A phenylalanine on a loop of the target, an Activator of Hsp90 ATPase-like protein, marks one end of the site, which runs past a strand histidine and leucine to a helix bearing tyrosines and charged residues. A 63-residue minibinder lays its second helix along this surface. All structures and effects on binding here come from a structure prediction model, so they are presumably reasonable guesses, not measurements.

Target sequence: MSESYTTSFSVHQNPEDVFHAINDVRGWWDGEIEGTADSLGAEFTYRHGALHYSKQKVTEFVPGKKVVWLVTEADITFVTDRTEWKDTRVVFDIAEKDGKTEVTFTHEGLVPQFECYDGCSDAWGYYVKDSLPKFIAKSRSEVGS

Starting binder: NELMRTKRALARYQARSRRVKRIKADLEKSGKMTKKIERKLLFMIFMLMIKMMRAADRINSLQ

In silico complex, binder last:
Amino acid sequence: MSESYTTSFSVHQNPEDVFHAINDVRGWWDGEIEGTADSLGAEFTYRHGALHYSKQKVTEFVPGKKVVWLVTEADITFVTDRTEWKDTRVVFDIAEKDGKTEVTFTHEGLVPQFECYDGCSDAWGYYVKDSLPKFIAKSRSEVGS
Amino acid sequence: NELMRTKRALARYQARSRRVKRIKADLEKSGKMTKKIERKLLFMIFMLMIKMMRAADRINSLQ
Repeated sequence: MSESYTTSFSVHQNPEDVFHAINDVRGWWDGEIEGTADSLGAEFTYRHGALHYSKQKVTEFVPGKKVVWLVTEADITFVTDRTEWKDTRVVFDIAEKDGKTEVTFTHEGLVPQFECYDGCSDAWGYYVKDSLPKFIAKSRSEVGS
Repeated sequence: NELMRTKRALARYQARSRRVKRIKADLEKSGKMTKKIERKLLFMIFMLMIKMMRAADRINSLQ
């Protein structure tokens, strides 16, 4: 069954701290970022060398609960349709569950039929399941008693 | 040990990445680049980039 890329992780930090960390995109999505992601309607561009360009607009922004980015521009240089990310949505759902905070990441529209799927899903696996949780934990470490 | 194995893997990924970038530059300079070849080289650079980032993070976690 073809489904959009999704993954999840859990951390000890509270939903508000997780929400703030997600929106501090420079802390976990390694690349050159211009703009902001910290309010509804905010726009930012992401670049990684000659490999990836995309522009995101924050279309949902519910503190401690949800952030959605609409991809409004894309240039992924290692595939035939370099704009295939355009009009897809990057979704972070945040929920408190069993004393922890669970983040569910979904890139709506990023499906196995996309030429970039294997590479992009592997990259998201690194950024979302490795880089982001470590960035969230760093925030707790800096505040610790 | 795992730390030393990961450091060696990182060095190999870095060396491969540099080699692919040199090939790309040589093809561009000589005018022999095609869009198909360029996409292949860029994909290789992208996958190596991810492998290098994972390795670097693993090294940091082991120190």

Each candidate is made from the best binder so far, the incumbent, and compared with it. The first carries I45V, at a binder isoleucine that rests on the target's L51. Put simply, I45V is predicted to make this binder stick less tightly, and it is dropped. Valine still meets L51, so the contacts do not explain the loss, though its smaller nonpolar surface may matter.

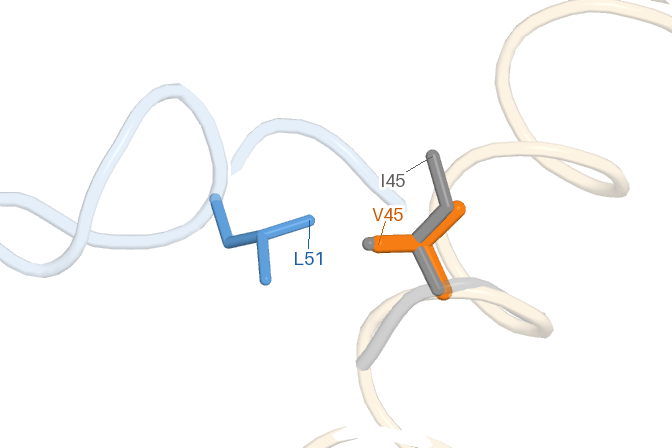
I45V beside target L51, with the old side chain in gray, the new one in orange and the target's residues in blue. Dashes in these pictures mark polar contacts in a single prediction; the text counts only contacts that most of the models share.

D57N replaces an aspartate that lies against the target's Y126 and close to its D130. What this change does to predicted binding is strengthen it, and the candidate becomes the incumbent. Asparagine touches and hydrogen-bonds to target Y126 and K134. The neutral amide probably relieves repulsion from D130 while offering polar groups to its neighbours.

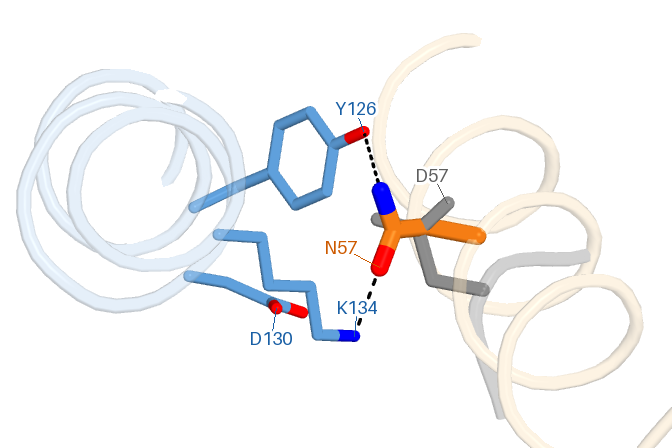
D57N with target Y126, D130 and K134.

F46V shrinks a binder phenylalanine that sits among the target's L51, F78, G119 and A123. The prediction places F46V far below the incumbent, and it is discarded. No reliable pose emerges. Valine is probably too short to bridge the strand, loop and helix that the ring reaches.

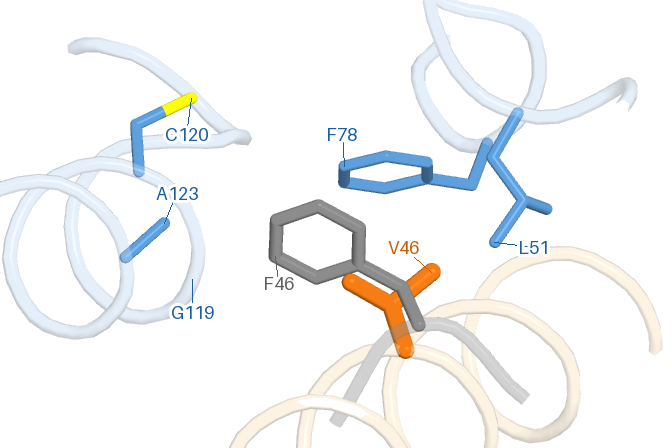
F46V among target L51, F78, G119, C120 and A123.

Change: I45Q, which puts an amide where isoleucine meets target L51. Predicted effect on the binder's hold: much looser, so isoleucine stays. The model cannot place this candidate with confidence, and a polar group may be a poor neighbour for that leucine.

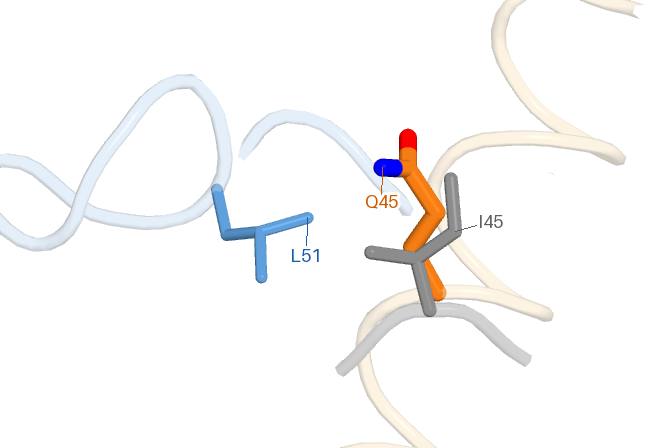
I45Q next to target L51.

Near the binder's C-terminus, S61 only grazes the target's K134. What is modelled in this case is S61W, and it appears to leave binding about the same, so serine is kept. Tryptophan does lie against K134, but covering a flexible lysine at the edge of the site may be worth little.

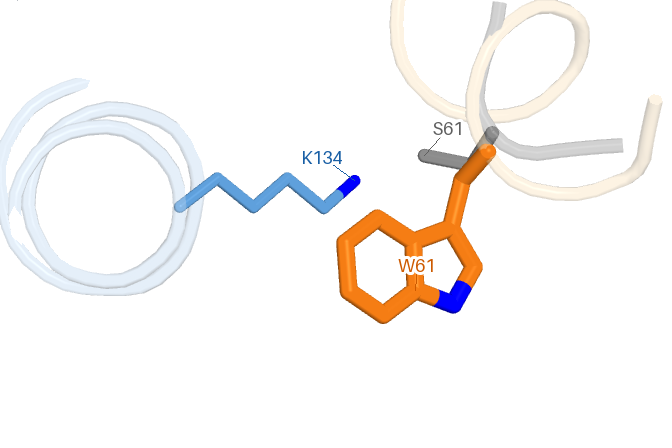
S61W next to target K134.

R54M and N57T come together. The binder's R54 forms a salt bridge with target D122, hydrogen-bonds to its backbone and leans on Y126, while N57 hydrogen-bonds to target Y126 and K134. Put simply, the pair is expected to make the binder stick far less tightly, and neither change is kept. The pose is uncertain. Methionine cannot replace arginine's charged interactions and threonine is shorter than asparagine, so either or both could be responsible.

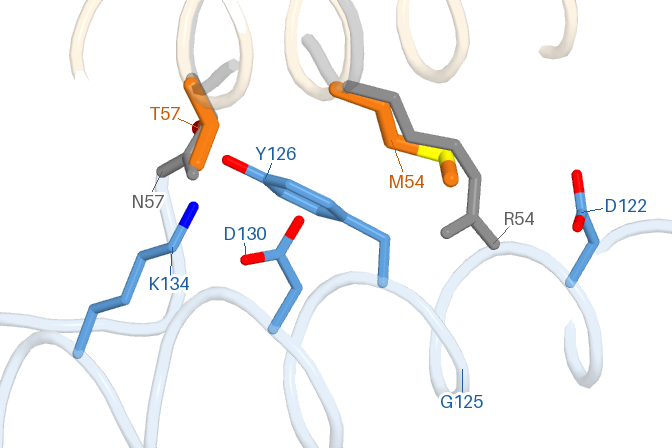
R54M and N57T laid onto the incumbent's pose, with target D122, G125, Y126, D130 and K134.

R54V with N57L puts nonpolar side chains in place of those same links to target D122, Y126 and K134. What the pair does to computed binding is weaken it greatly, and the incumbent stands. The binder takes a different pose, with V54 on target L51 and L57 on target T77. This suggests that the polar residues help set where the helix lies, though their separate roles are unresolved.

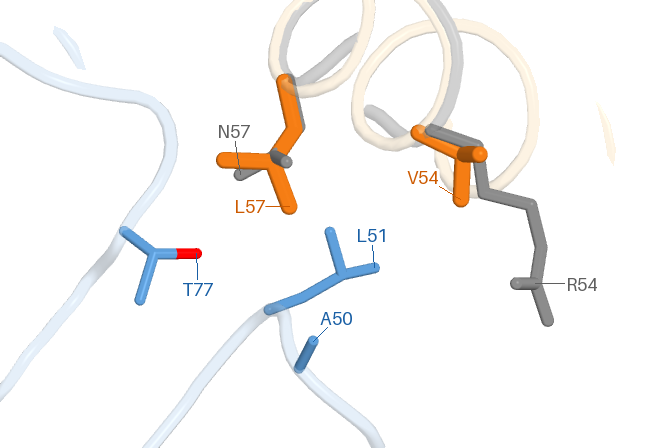
R54V and N57L with target A50, L51 and T77, the incumbent laid onto the candidate's pose.

I50V trims a binder isoleucine that contacts D122 and A123 on the target's helix. Modelling places it far below the incumbent, so I50 remains. There is no trustworthy pose to inspect, but such a cost for removing one carbon suggests a close fit here.

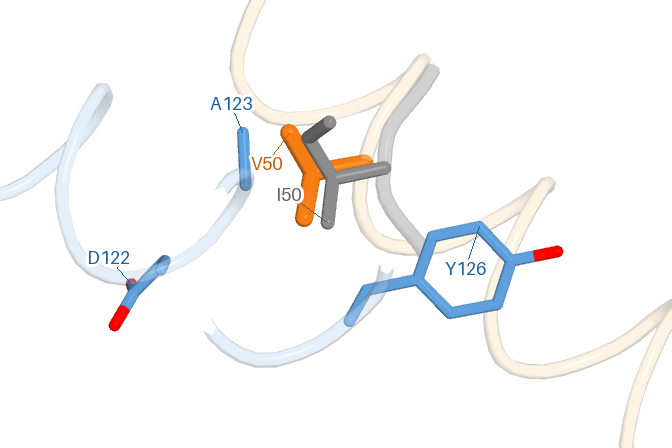
I50V with target D122, A123 and Y126.

Change: N57I, at the asparagine that hydrogen-bonds to target Y126 and K134. Expected effect on the binder's hold: looser, and asparagine is retained. Isoleucine lies against target Y126 and D130, and packing shifts elsewhere, with binder F46 leaving target A123 and binder M53 reaching it. The likely cost is the loss of hydrogen bonds, together with a hydrocarbon placed against a carboxylate.

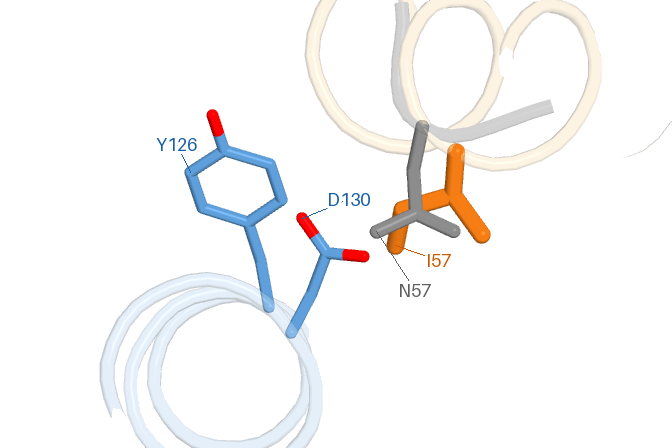
N57I with target Y126 and D130, the incumbent laid onto the candidate's pose.

The binder's N60 has no consistent contact with the target. What is modelled here is N60D, and it appears to enhance binding, so it joins D57N in the incumbent. The aspartate forms a salt bridge with target K134, and binder R54 gains one with target D130. Binder N57 gives up its hydrogen bond to Y126 and its packing against K134, but the new charge pairs plausibly outweigh that.

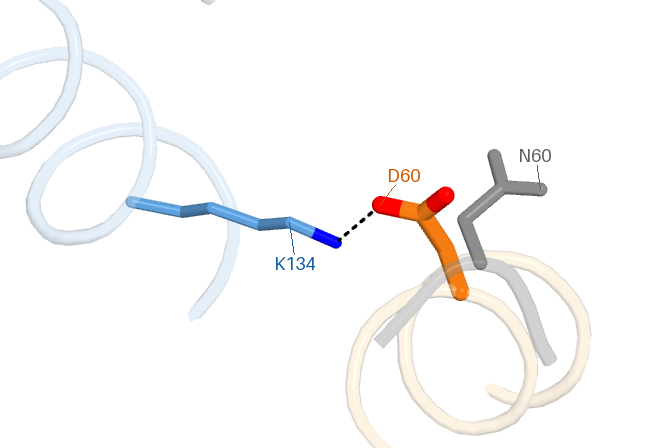
N60D next to target K134.

I45L moves the branch point of the side chain that rests on target L51. Put simply, the binder is predicted to stick about as before, and the change is not adopted. Leucine only brushes L51, which suggests that nonpolar bulk matters more here than that exact contact.

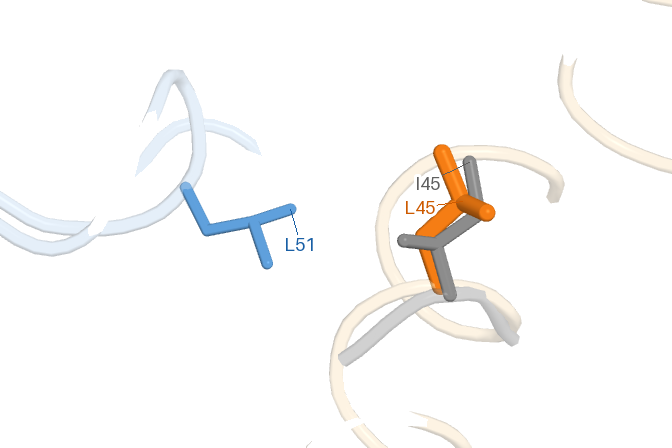
I45L next to target L51.

F46E puts a carboxylate in place of the ring between target L51, F78, G119 and A123. What it does to modelled binding is weaken it sharply, and it is set aside. No dependable pose results. Burying a charge in this nonpolar patch is probably costly, and as with valine, the ring's broad surface is gone.

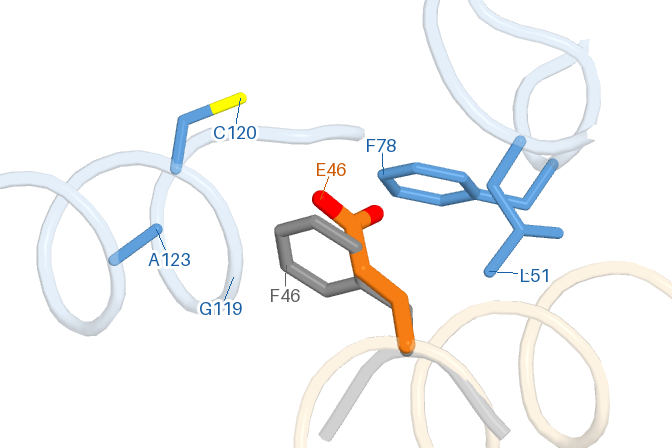
F46E among target L51, F78, G119, C120 and A123.

F43Y adds a hydroxyl to a binder ring that lies on the target's F78. The prediction places it about level with the incumbent, which stays. Tyrosine keeps the F78 contact, while binder R39 loses touch with target T80. The hydroxyl seems to find no useful partner.

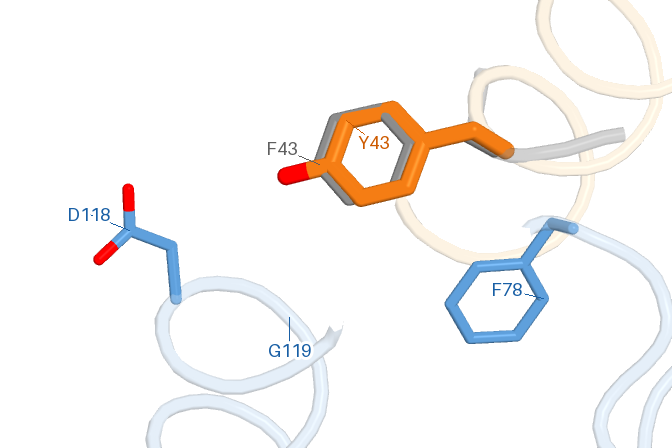
F43Y with target F78, D118 and G119.

Change: I45M, a flexible chain for the isoleucine on target L51. Computed effect on the hold: neither clearly tighter nor looser, so it is not carried forward. Methionine just skims L51, and binder R39 again parts from target T80. Position 45 appears to accept nonpolar residues of about isoleucine's size more readily than smaller valine or polar glutamine.

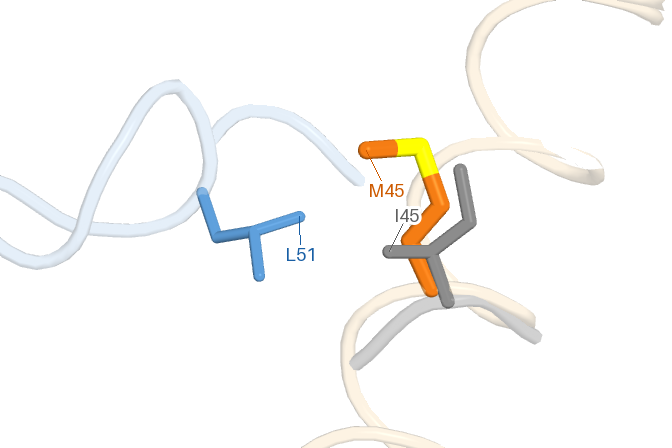
I45M next to target L51.

What is modelled next is F43R, exchanging the ring on target F78 for a charged chain, and it appears to leave binding essentially unaffected. The incumbent keeps F43. Arginine still lies against F78 and adds a salt bridge to target D118, while binder M47 reaches target G119. The charge pair may simply offset the loss of aromatic packing.

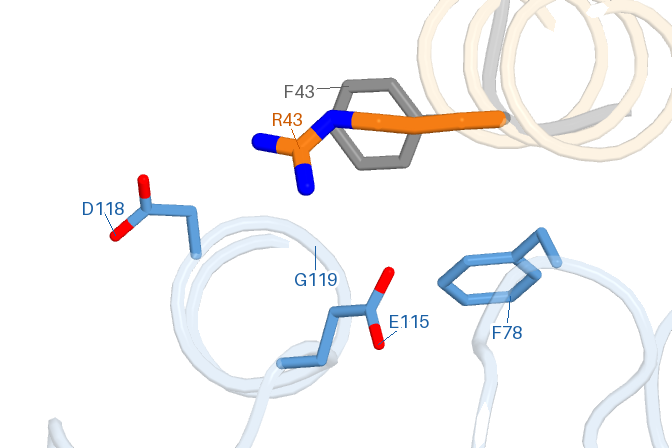
F43R with target F78, E115, D118 and G119.

R39M alters a binder arginine that stretches along the target's loop at F78, V79 and T80. Put simply, it is predicted to make the binder stick much less tightly, and it is dropped. Methionine instead meets target A50 and T77. Binder L42 comes off target T77 and F78, and binder I45 off target L51, although binder F46, M47 and I50 pick up contacts. Arginine probably helps seat this end of the helix.

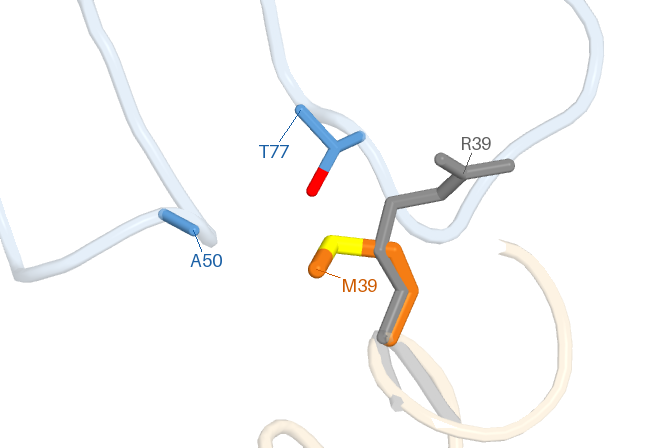
R39M with target A50 and T77, the incumbent laid onto the candidate's pose.

R39Q offers a shorter, neutral polar chain to the same target residues, F78 to T80. What this does to expected binding is weaken it greatly, so R39 stays. Glutamine touches F78 and hydrogen-bonds to the V79 backbone but misses T80, and binder F46 loses target A123. Taken with methionine, this points to a need for arginine's reach or charge, although no salt bridge is seen for it.

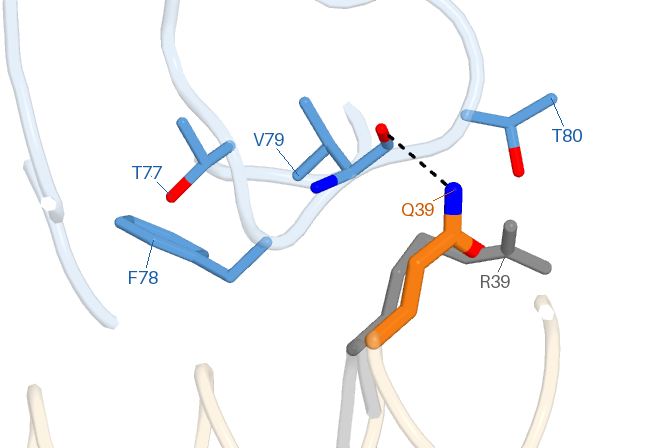
R39Q with target T77, F78, V79 and T80.

M49D and M53L replace two binder methionines, the first lying on target H48 and L51, the second on target Y126 and Y127. Modelling places the pair above the incumbent, and both are carried forward. Binder D49 hydrogen-bonds to H48, and L53 keeps the tyrosines while reaching target D30. Binder F43, F46 and I50 gain target G119, H48 and Y127 respectively, while binder I45 eases off target L51 and I50 leaves target D122. A polar partner for histidine and a less flexible chain on the tyrosines could both help, but neither change is tested alone.

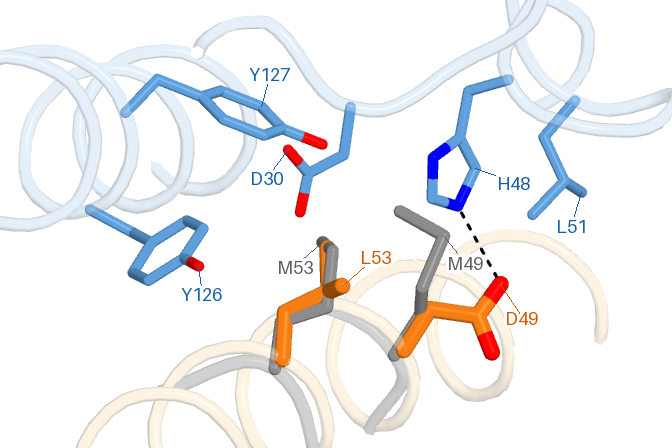
M49D and M53L with target D30, H48, L51, Y126 and Y127.

Changes: L42F, at a leucine nestled among target L51, T77 and F78, and I45K, at the isoleucine now only grazing L51. Predicted effect on the hold: far looser, and both are rejected. The model settles on no convincing pose. The ring may crowd the loop, or lysine may suit position 45 as poorly as glutamine does, and the two effects cannot be separated.

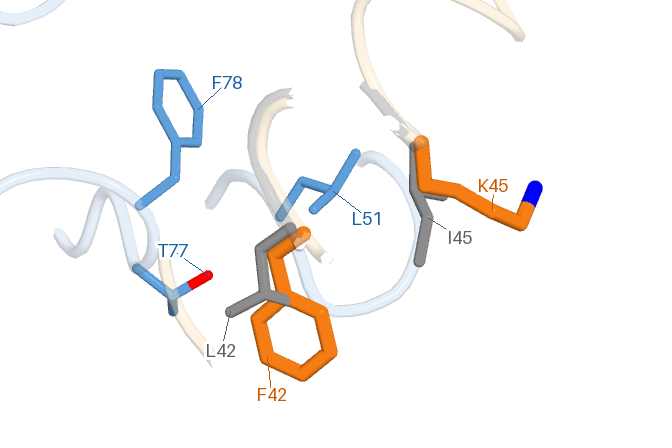
L42F and I45K with target L51, T77 and F78.

The best design overall carries M49D, M53L, D57N and N60D. Its predicted binding is far better than that of the start, and its interface is modelled with confidence.

Final binder: NELMRTKRALARYQARSRRVKRIKADLEKSGKMTKKIERKLLFMIFMLDIKMLRAANRIDSLQ

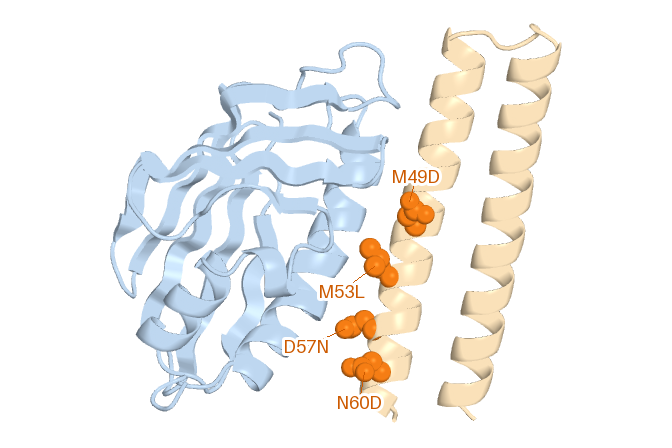
The whole final complex, with the target in pale blue, the binder in pale orange and the side chains that differ from the start as orange spheres.

The predictions favor a helix with a closely fitted nonpolar centre. Binder F46 spans target H48, L51, F78, G119 and A123, and binder I50 sits on target A123 and Y127. At the target's F78 loop they favor arginine at binder position 39, with L42 alongside. Aspartate at 49, facing target H48, and leucine at 53, on the target's tyrosines, are favored as a pair.

Toward the binder's C-terminus, the predictions favor matched polarity: R54 pairing with target D122 and D130, a neutral amide at 57 beside target Y126, and aspartate at 60 for target K134. There is more freedom at binder position 43, which accepts tyrosine or arginine, at 61, which accepts tryptophan, and at 45, which accepts leucine or methionine. The predictions argue against shrinking binder residues 45, 46 or 50, making 45 polar or 46 charged, trading R39 for methionine or glutamine, placing aspartate or isoleucine at 57, and giving up R54 and N57 together.